The target was a GCN5 family acetyltransferase from Actinomycetes, and the sequence used may represent a single domain of the protein. The site covered by the starting design, a 72-residue minibinder, consisted of one face of a helix and a neighbouring loop.

Target sequence: MPKFRPLANNLETARLRMRPWTPADSTSIRRLWEERDPRALRRIDSDGRPTVEEFRTNIENQLAESALNGLELLAIETKHDGEFIGYCGLVVGNSTLDEPEIAYELFKHAHGNGYATEASRAVLSAAQDTGRTRLWATVRAWNLASFRVLEKVGFVDSGKVDPDPVRGDSVWMTWPALPSGHN

Starting binder sequence: GPREKTFETIKKALRDLIEMLDEGEIPKEKAPFVKIYIEVMKKQIAKLPESEQKEAEELVEEVEEKVEELEQ

Co-folded model of the target and the binder:
């Protein structure tokens, strides 16, 4: 028996619809990577890699992984015009399947509307419905906007930091506030 | 650096999958998804330095054996 129920893969909020990726999203996801900070580990390199075709393959792998572990990154569309604006969901990342990381990324033009907070709250609620009681997030120390979003959702600084002088330290945030109930 | 972190991420994902297979958390009908996942992981492993590939490839082989058993 799986320890956790799968994350719901169709979420709605007041302004957003969240759905699984499809291979057709490959062009949009590649455009999202084009906006990434030059310090980001994974971005479009000087040779144009990953290509749209490589993103199609990556989406297929993500869908297979989601079918196996019940975690998802969900495409976010605004309800008013159906525009793809980014994603939010759960990944193992550098944590565990039991206590996964929340992750989100939006196009710059979608920033400043509260969409990341709105999407993250929906994902947090869906994570609780899986039976999970703790989530993590890793945020580069220079990414002040992400700290604010996660704090609004209820994440707190855990005190754990993974140093990285080249890309910026990764700060671990966690929900709910520490400590755990089991010493 | 980042290469070490990528290698550790690959190993962790494969070990988690092995544990799920051992504990009966993946039903037989999901075997095709395991196979798709592993094929992509092989491509990612091929991009690692040669010294790191062997350990990751051994984990892939373990997954392949366990999914074959699952399909029986």
């Amino acid at each position: 028996m799986p320890k956790f129920r799968p994350l719901a893969n169709n979420l709605e909020t007041a302004r957003l619809r969240m759905r699984p990726w499809t291979p057709a999203d490959s062009t949009s996801i590649r455009r999202l990577w084009e906006e990434r900070d030059p310090r980001a580990l994974r971005r479009i390199d000087s040779d144009g890699r990953p290509t749209v075709e490589e993103f199609r393959t990556n989406i297929e792998n993500q869908l297979a992984e989601s079918a196996l572990n019940g975690l998802e990154l969900l495409a976010i569309e605004t309800k008013h015009d159906g525009e793809f604006i980014g994603y939010c969901g759960l990944v193992v990342g550098n944590s565990t399947l039991d206590e996964p990381e929340i992750a989100y990324e939006l196009f710059k033009h979608a920033h400043g509307n509260g969409y990341a907070t709105e999407a993250s709250r929906a994902v947090l609620s869906a994570a609780q419905d899986t039976g999970r009681t703790r989530l993590w997030a890793t945020v580069r120390a220079w990414n002040l906007a992400s700290f604010r979003v996660l704090e609004k959702v209820g994440f707190v600084d855990s005190g754990k930091v993974d140093p990285d002088p080249v890309r910026g330290d990764s700060v671990w945030m966690t929900w709910p506030a520490l400590p755990s109930g089991h010493n | 650096g980042p290469r070490e972190k990528t290698f550790e991420t690959i190993k962790k994902a494969l070990r988690d999958l092995i544990e799920m297979l051992d504990e009966g958390e993946i039903p037989k009908e999901k075997a095709p998804f395991v196979k798709i996942y592993i094929e992509v992981m092989k491509k990612q492993i091929a991009k690692l330095p040669e010294s790191e590939q062997k350990e990751a490839e051994e984990l892939v082989e373990e997954v392949e054996e366990k999914v074959e058993e699952l399909e029986q």

All structures and binding outcomes described here were predicted by computer, and none was measured. Initially, F33, V34, I36, Y37 and V40 of binder helix 2 lay along target N61, A64, E65, A67 and L68. Binder I26 and M20 met target L68 and N69, respectively, while binder K12 and K30 formed hydrogen bonds to the target backbone. Each mutant was made from and compared with the current lead, beginning with this design.

## Mutant 1: A46->E

According to the model, A46->E likely had no effect on binding. Neither alanine nor glutamate at this helix 2 position made steady contact with the target, and the replacement was not kept.

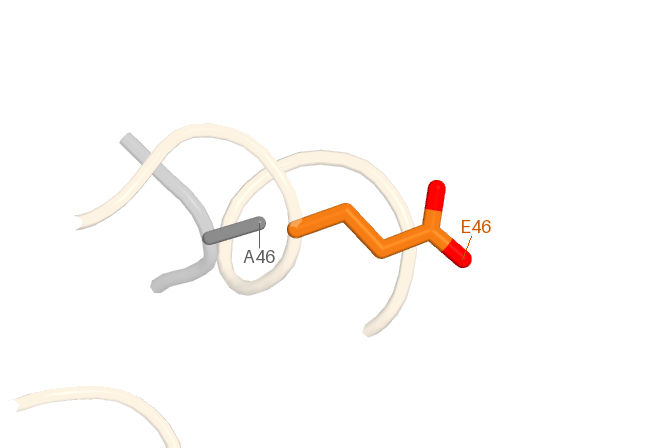
Binder A46->E, with the old side chain in gray and the new one in orange; target residues, blue in close-ups, are too distant to appear here. Here and below, any dashes link polar atoms that lie close in one sampled model; only those that persist from model to model count as bonds in the text.

## Mutant 2: K30->A

When K30->A was assessed, the binder underperformed the current lead in predicted binding. The lysine, in helix 2, had hydrogen-bonded to the backbone of target A67. An alanine side chain cannot make that bond, which may explain why the mutant could not be placed reliably.

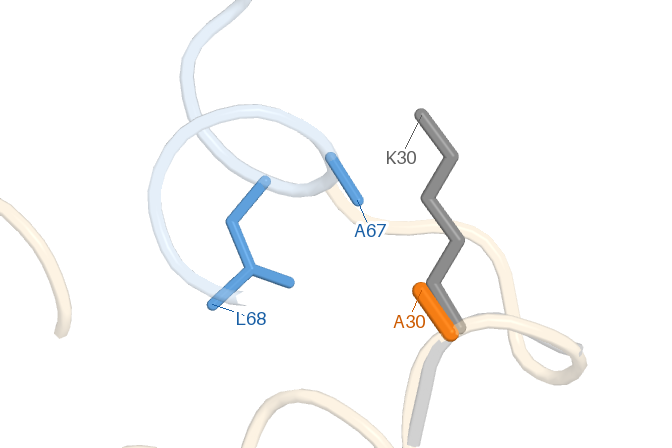
Binder K30->A, laid onto the earlier pose beside target A67 and L68.

## Mutant 3: P2->D

The P2->D replacement left predicted affinity about the same. In the binder's N-terminal loop, proline had no steady partner, whereas aspartate touched target L41 and formed a salt bridge with target R42. These contacts brought no evident benefit, and proline was retained.

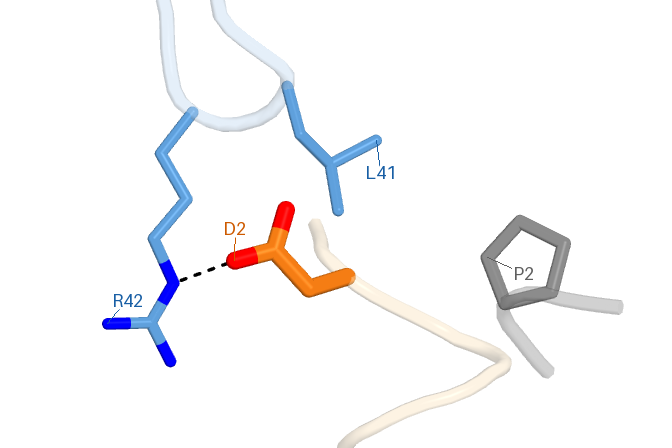
Binder P2->D near target L41 and R42, with the old binder laid onto the new pose.

## Mutant 4: P2->W + Y37->H

Against the current lead, P2->W + Y37->H was computed to bind worse, and its placement was uncertain. Binder P2 had lacked steady contacts, but Y37 had rested against target N61, E65 and L68. The smaller, more polar histidine may have covered that surface poorly, although the tryptophan could also have contributed.

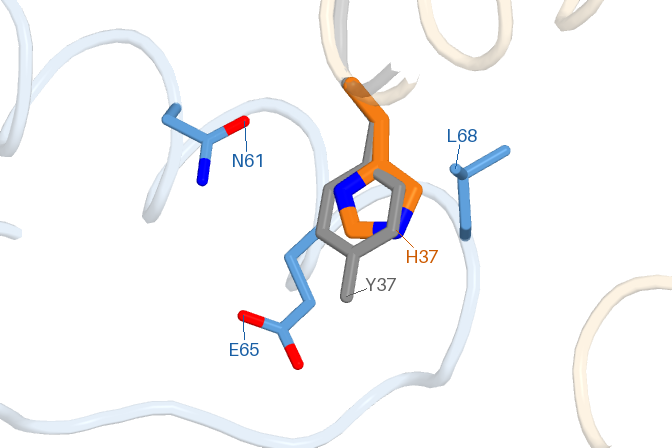
Binder Y37->H, laid onto the earlier pose beside target N61, E65 and L68.

## Mutant 5: F33->D

The model indicated that F33->D likely diminished binding, and no dependable complex emerged. The helix 2 phenylalanine had covered target A64, A67 and L68. This nonpolar patch probably offered nothing to compensate for stripping water from a charged aspartate.

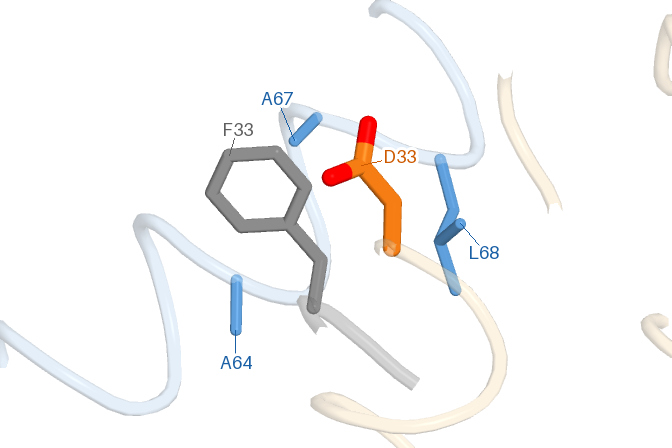
Binder F33->D with target A64, A67 and L68.

## Mutant 6: F33->W + V40->E

With F33->W + V40->E, the binder was predicted to underperform the current lead, and its position was unresolved. In helix 2, F33 had lain on target A64, A67 and L68, and V40 on target N61. Either the larger ring or the added charge might have disturbed this fit.

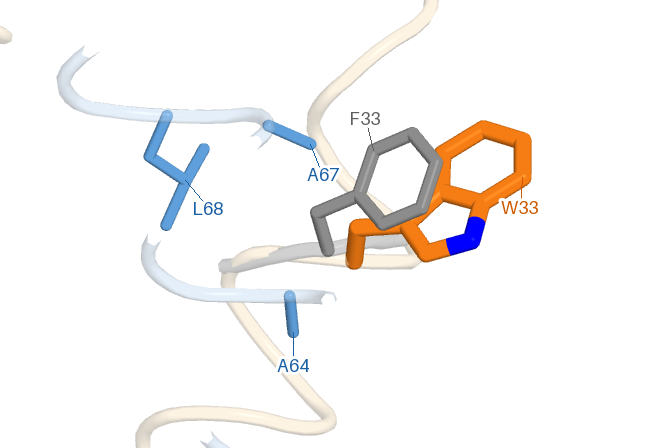
Binder F33->W, laid onto the earlier pose beside target A64, A67 and L68.

## Mutant 7: K5->L

The K5->L replacement compromised predicted affinity. This loop lysine had no steady target partner in the current lead, and the leucine mutant gave no reliable bound structure, so the contacts did not explain the loss.

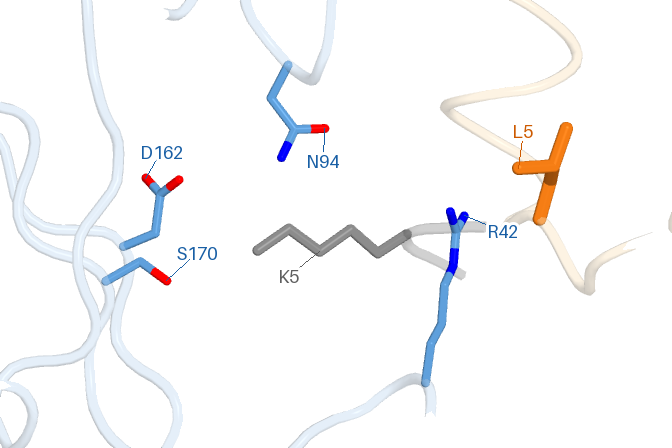
Binder K5->L, laid onto the earlier pose near target R42, N94, D162 and S170.

## Mutant 8: L17->Y + I36->V

Relative to the current lead, L17->Y + I36->V was worse in modelled binding and could not be positioned with confidence. L17 in binder helix 1 had grazed target L68, while I36 in helix 2 had met target A64. Crowding by tyrosine and the shorter reach of valine were both plausible causes.

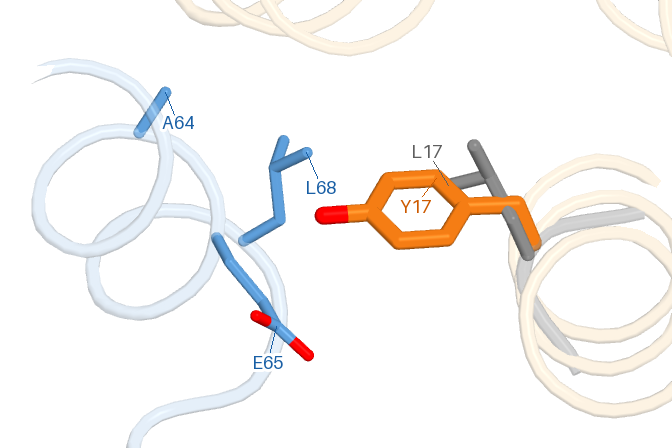
Binder L17->Y, laid onto the earlier pose near target A64, E65 and L68.

## Mutant 9: R3->F + E25->Q

By the model's account, R3->F + E25->Q likely enhanced binding, and this mutant became the current lead. The loop arginine had made no steady contact, whereas phenylalanine nestled against target W21, I29, W33 and N58, a largely hydrophobic group suited to an aromatic ring. Binder P2 also gained contact with target L73.

At binder loop position 25, glutamate had only brushed target M1 and P2, and glutamine brushed these and K3. Binder F3 therefore seemed the likelier contributor, although it was not tested alone.

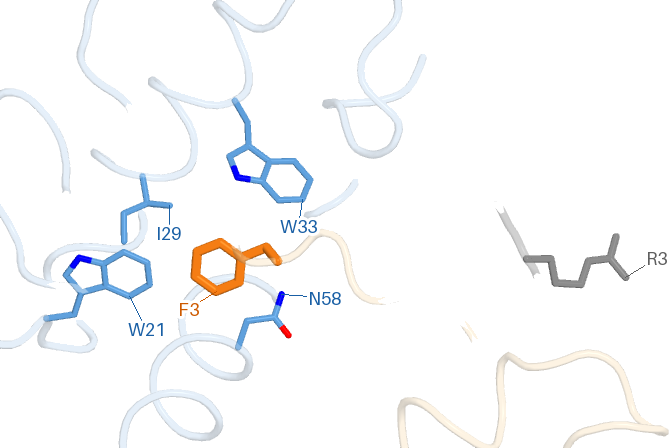
Binder R3->F among target W21, I29, W33 and N58, with the old binder laid onto the new pose.

## Mutant 10: L17->F + Y37->L

On assessment, L17->F + Y37->L fell far below the current lead in predicted binding, with no trustworthy placement. Binder Y37 had contacted target N61, E65 and L68 and made a backbone hydrogen bond to N61, while binder L17 had scarcely reached L68. Losing the ring at position 37, adding bulk at 17, or both could have been responsible.

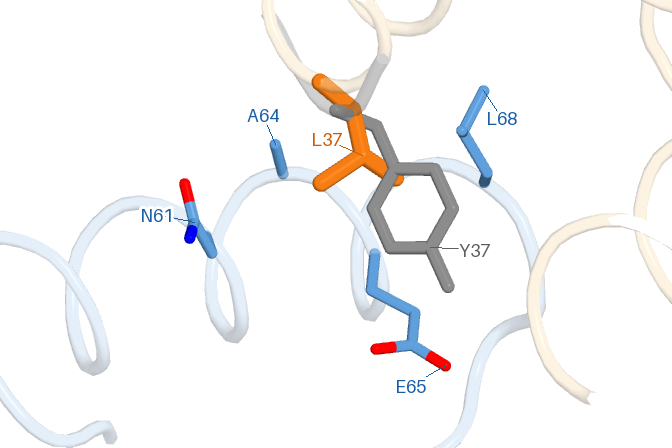
Binder Y37->L with target N61, A64, E65 and L68.

## Mutant 11: Y37->N

The Y37->N replacement severely compromised predicted affinity and left the binding geometry uncertain. This single change showed that binder position 37 mattered by itself. A short, polar asparagine probably could not span target N61, E65 and L68 as the ring had.

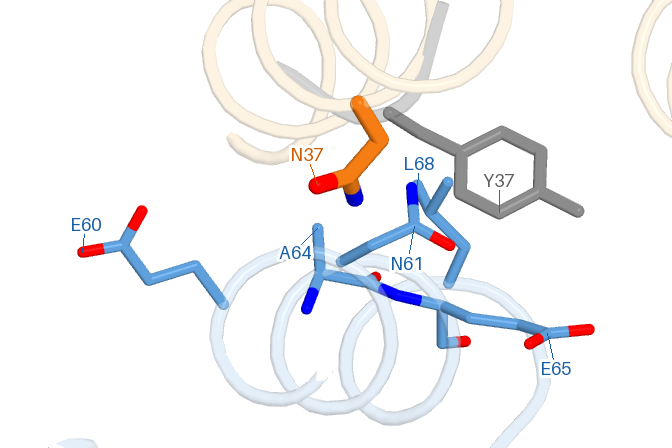
Binder Y37->N, laid onto the earlier pose beside target E60, N61, A64, E65 and L68.

## Mutant 12: Y37->F

Compared with the current lead, Y37->F was computed to bind better and was carried forward. Phenylalanine stayed against target N61 and E65, without the earlier backbone hydrogen bond or L68 contact. Binder K12 gained packing against target V92 and S95, while binder M20 lost contact with target L97. Taken with the histidine, leucine and asparagine mutants, this suggested a preference for a large, nonpolar aromatic ring.

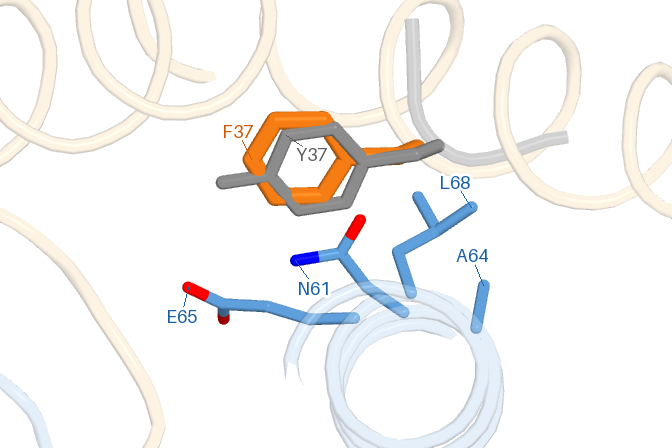
Binder Y37->F with target N61, A64, E65 and L68.

## Mutant 13: M20->F

According to the model, M20->F likely diminished binding greatly. Methionine in helix 1 had touched target N69. Phenylalanine reached both N69 and L97, but binder K12 lost contact with target V92. The rigid ring may have disturbed the seating of the helix, though these small changes hardly explained so large a loss.

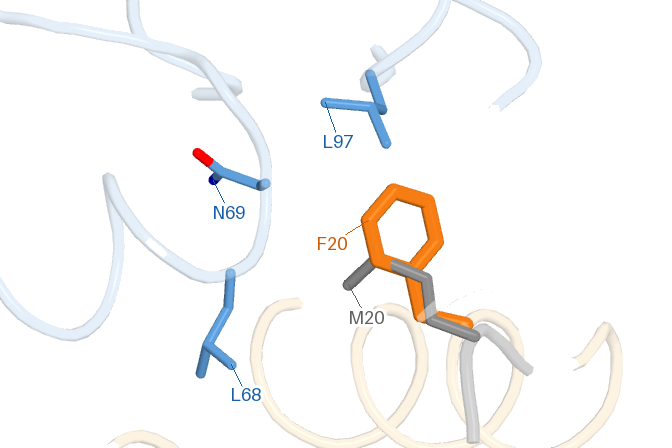
Binder M20->F with target L68, N69 and L97.

## Mutant 14: E4->F + K12->A

The binder carrying E4->F + K12->A was predicted to underperform the current lead. Loop residue E4 had held target R42 through a salt bridge and a backbone hydrogen bond. Phenylalanine instead lay against target W33, R42, P50 and N58, and binder F3 reached target F55.

In helix 1, alanine gave up the lysine's packing against target V92, N94 and S95 and its hydrogen bond to the S95 backbone. The added aromatic contacts apparently did not offset the combined losses.

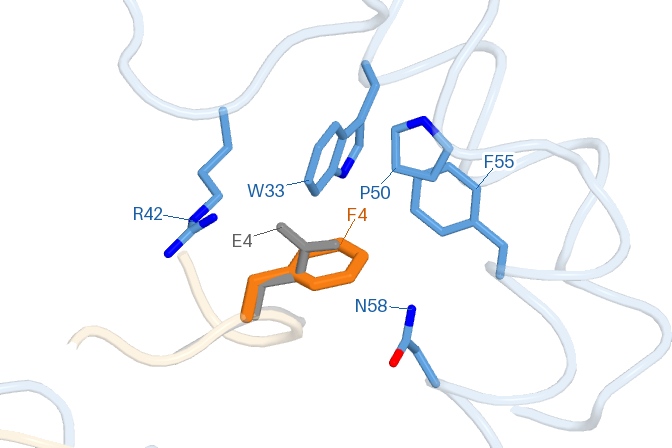
Binder E4->F with target W33, R42, P50, F55 and N58.

## Mutant 15: P2->A + K5->E

The P2->A + K5->E pair sharply reduced predicted affinity. In the current lead, binder P2 touched target L73 and Y87, and binder K5 formed a salt bridge with target E65. Alanine made no steady contact, and glutamate lay against target R42 instead.

The binder shifted, with its M20 reaching target L97, its K12 losing packing against target V92 and S95, and its F33 leaving target A64. Charge reversal near target E65 was a plausible cause, but could not be separated from the loss of proline.

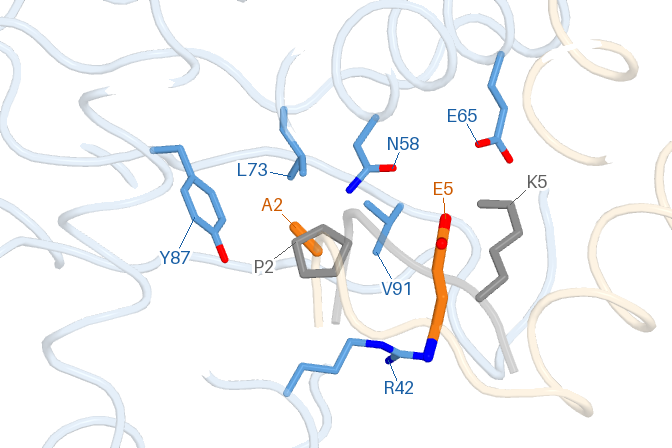
Binder P2->A + K5->E with target R42, N58, E65, L73, Y87 and V91.

## Mutant 16: T9->Q

Set against the current lead, T9->Q was better in modelled binding and was adopted. Both side chains at this helix 1 position touched target G93, but glutamine added a hydrogen bond to target N94. Its longer reach and amide group probably suited this polar loop. Binder F3 also gained contact with target F55.

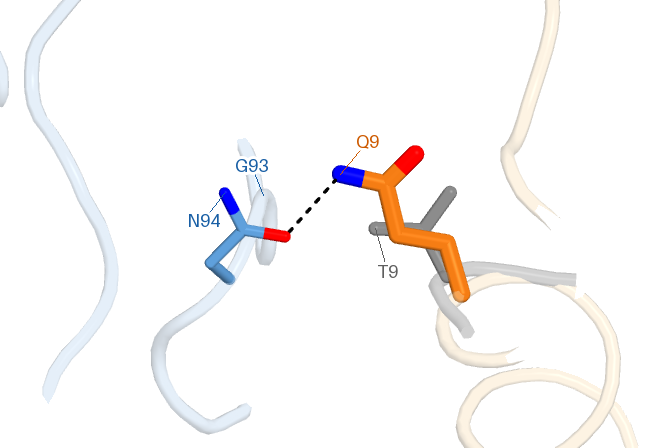
Binder T9->Q with target G93 and N94.

## Mutant 17: E19->R + Q25->E

The model indicated that E19->R + Q25->E likely enhanced binding, and both replacements were kept. In helix 1, E19 had lacked a steady partner, and arginine only skimmed target L97. Binder position 25 returned to its starting glutamate and still touched target P2. Binder K12 gained a hydrogen bond to the target N94 backbone, so the benefit may have been indirect, and neither replacement could be credited alone.

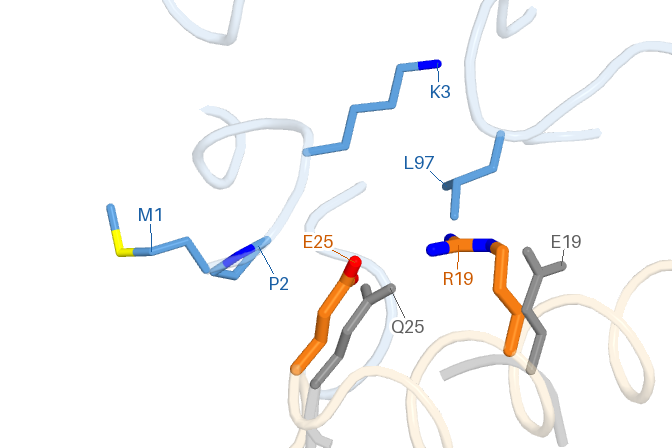
Binder E19->R + Q25->E with target M1, P2, K3 and L97.

## Mutant 18: E25->L

When E25->L was assessed, the binder was predicted to perform like the current lead, which was retained. Leucine in this loop touched target M1 as well as P2. Binder K12 regained contact with target V92 but lost its bond to the N94 backbone, so the changes may have cancelled out.

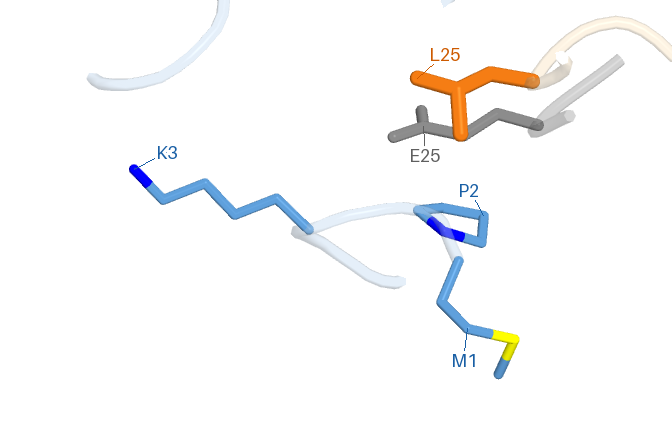
Binder E25->L with target M1, P2 and K3.

## Final design and target preferences

Mutant 17 was the best design overall and was predicted to bind far better than the start, from which it differed by R3->F + T9->Q + E19->R + Y37->F.

Final binder sequence: GPFEKTFEQIKKALRDLIRMLDEGEIPKEKAPFVKIFIEVMKKQIAKLPESEQKEAEELVEEVEEKVEELEQ

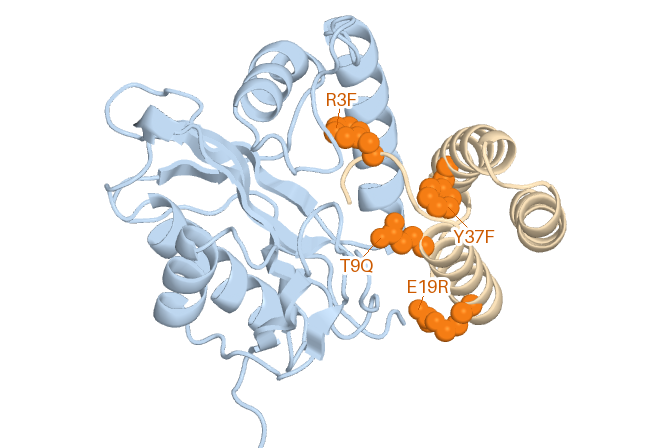
The final complex, with the target in pale blue, the binder in pale orange and the side chains that differ from the start as orange spheres.

The predictions favored a nonpolar binder face against the target helix. Binder F33 covered target A64, A67 and L68, and binder F37 met target E65 and L68 in the final complex, flanked by binder I26, V34, I36 and V40. An aromatic residue at binder position 3, reaching target W21, W33, F55, N58 and I59, also appeared favorable, though the evidence came from a paired replacement.

Around this packing, the predictions favored polar side chains on the binder: Q9 and K12 for the target loop from G93 to S95, K30 for the backbone of target A67, K5 for the charge of target E65, and E4 beside target R42. Binder positions 25 and 46 tolerated the replacements tried.

The predictions argued against aspartate at binder position 33, a small polar residue at 37, phenylalanine at 20, and removal of the lysines at 5 and 30, and possibly 12. Added contacts did not reliably improve predicted binding, particularly when existing polar interactions were lost.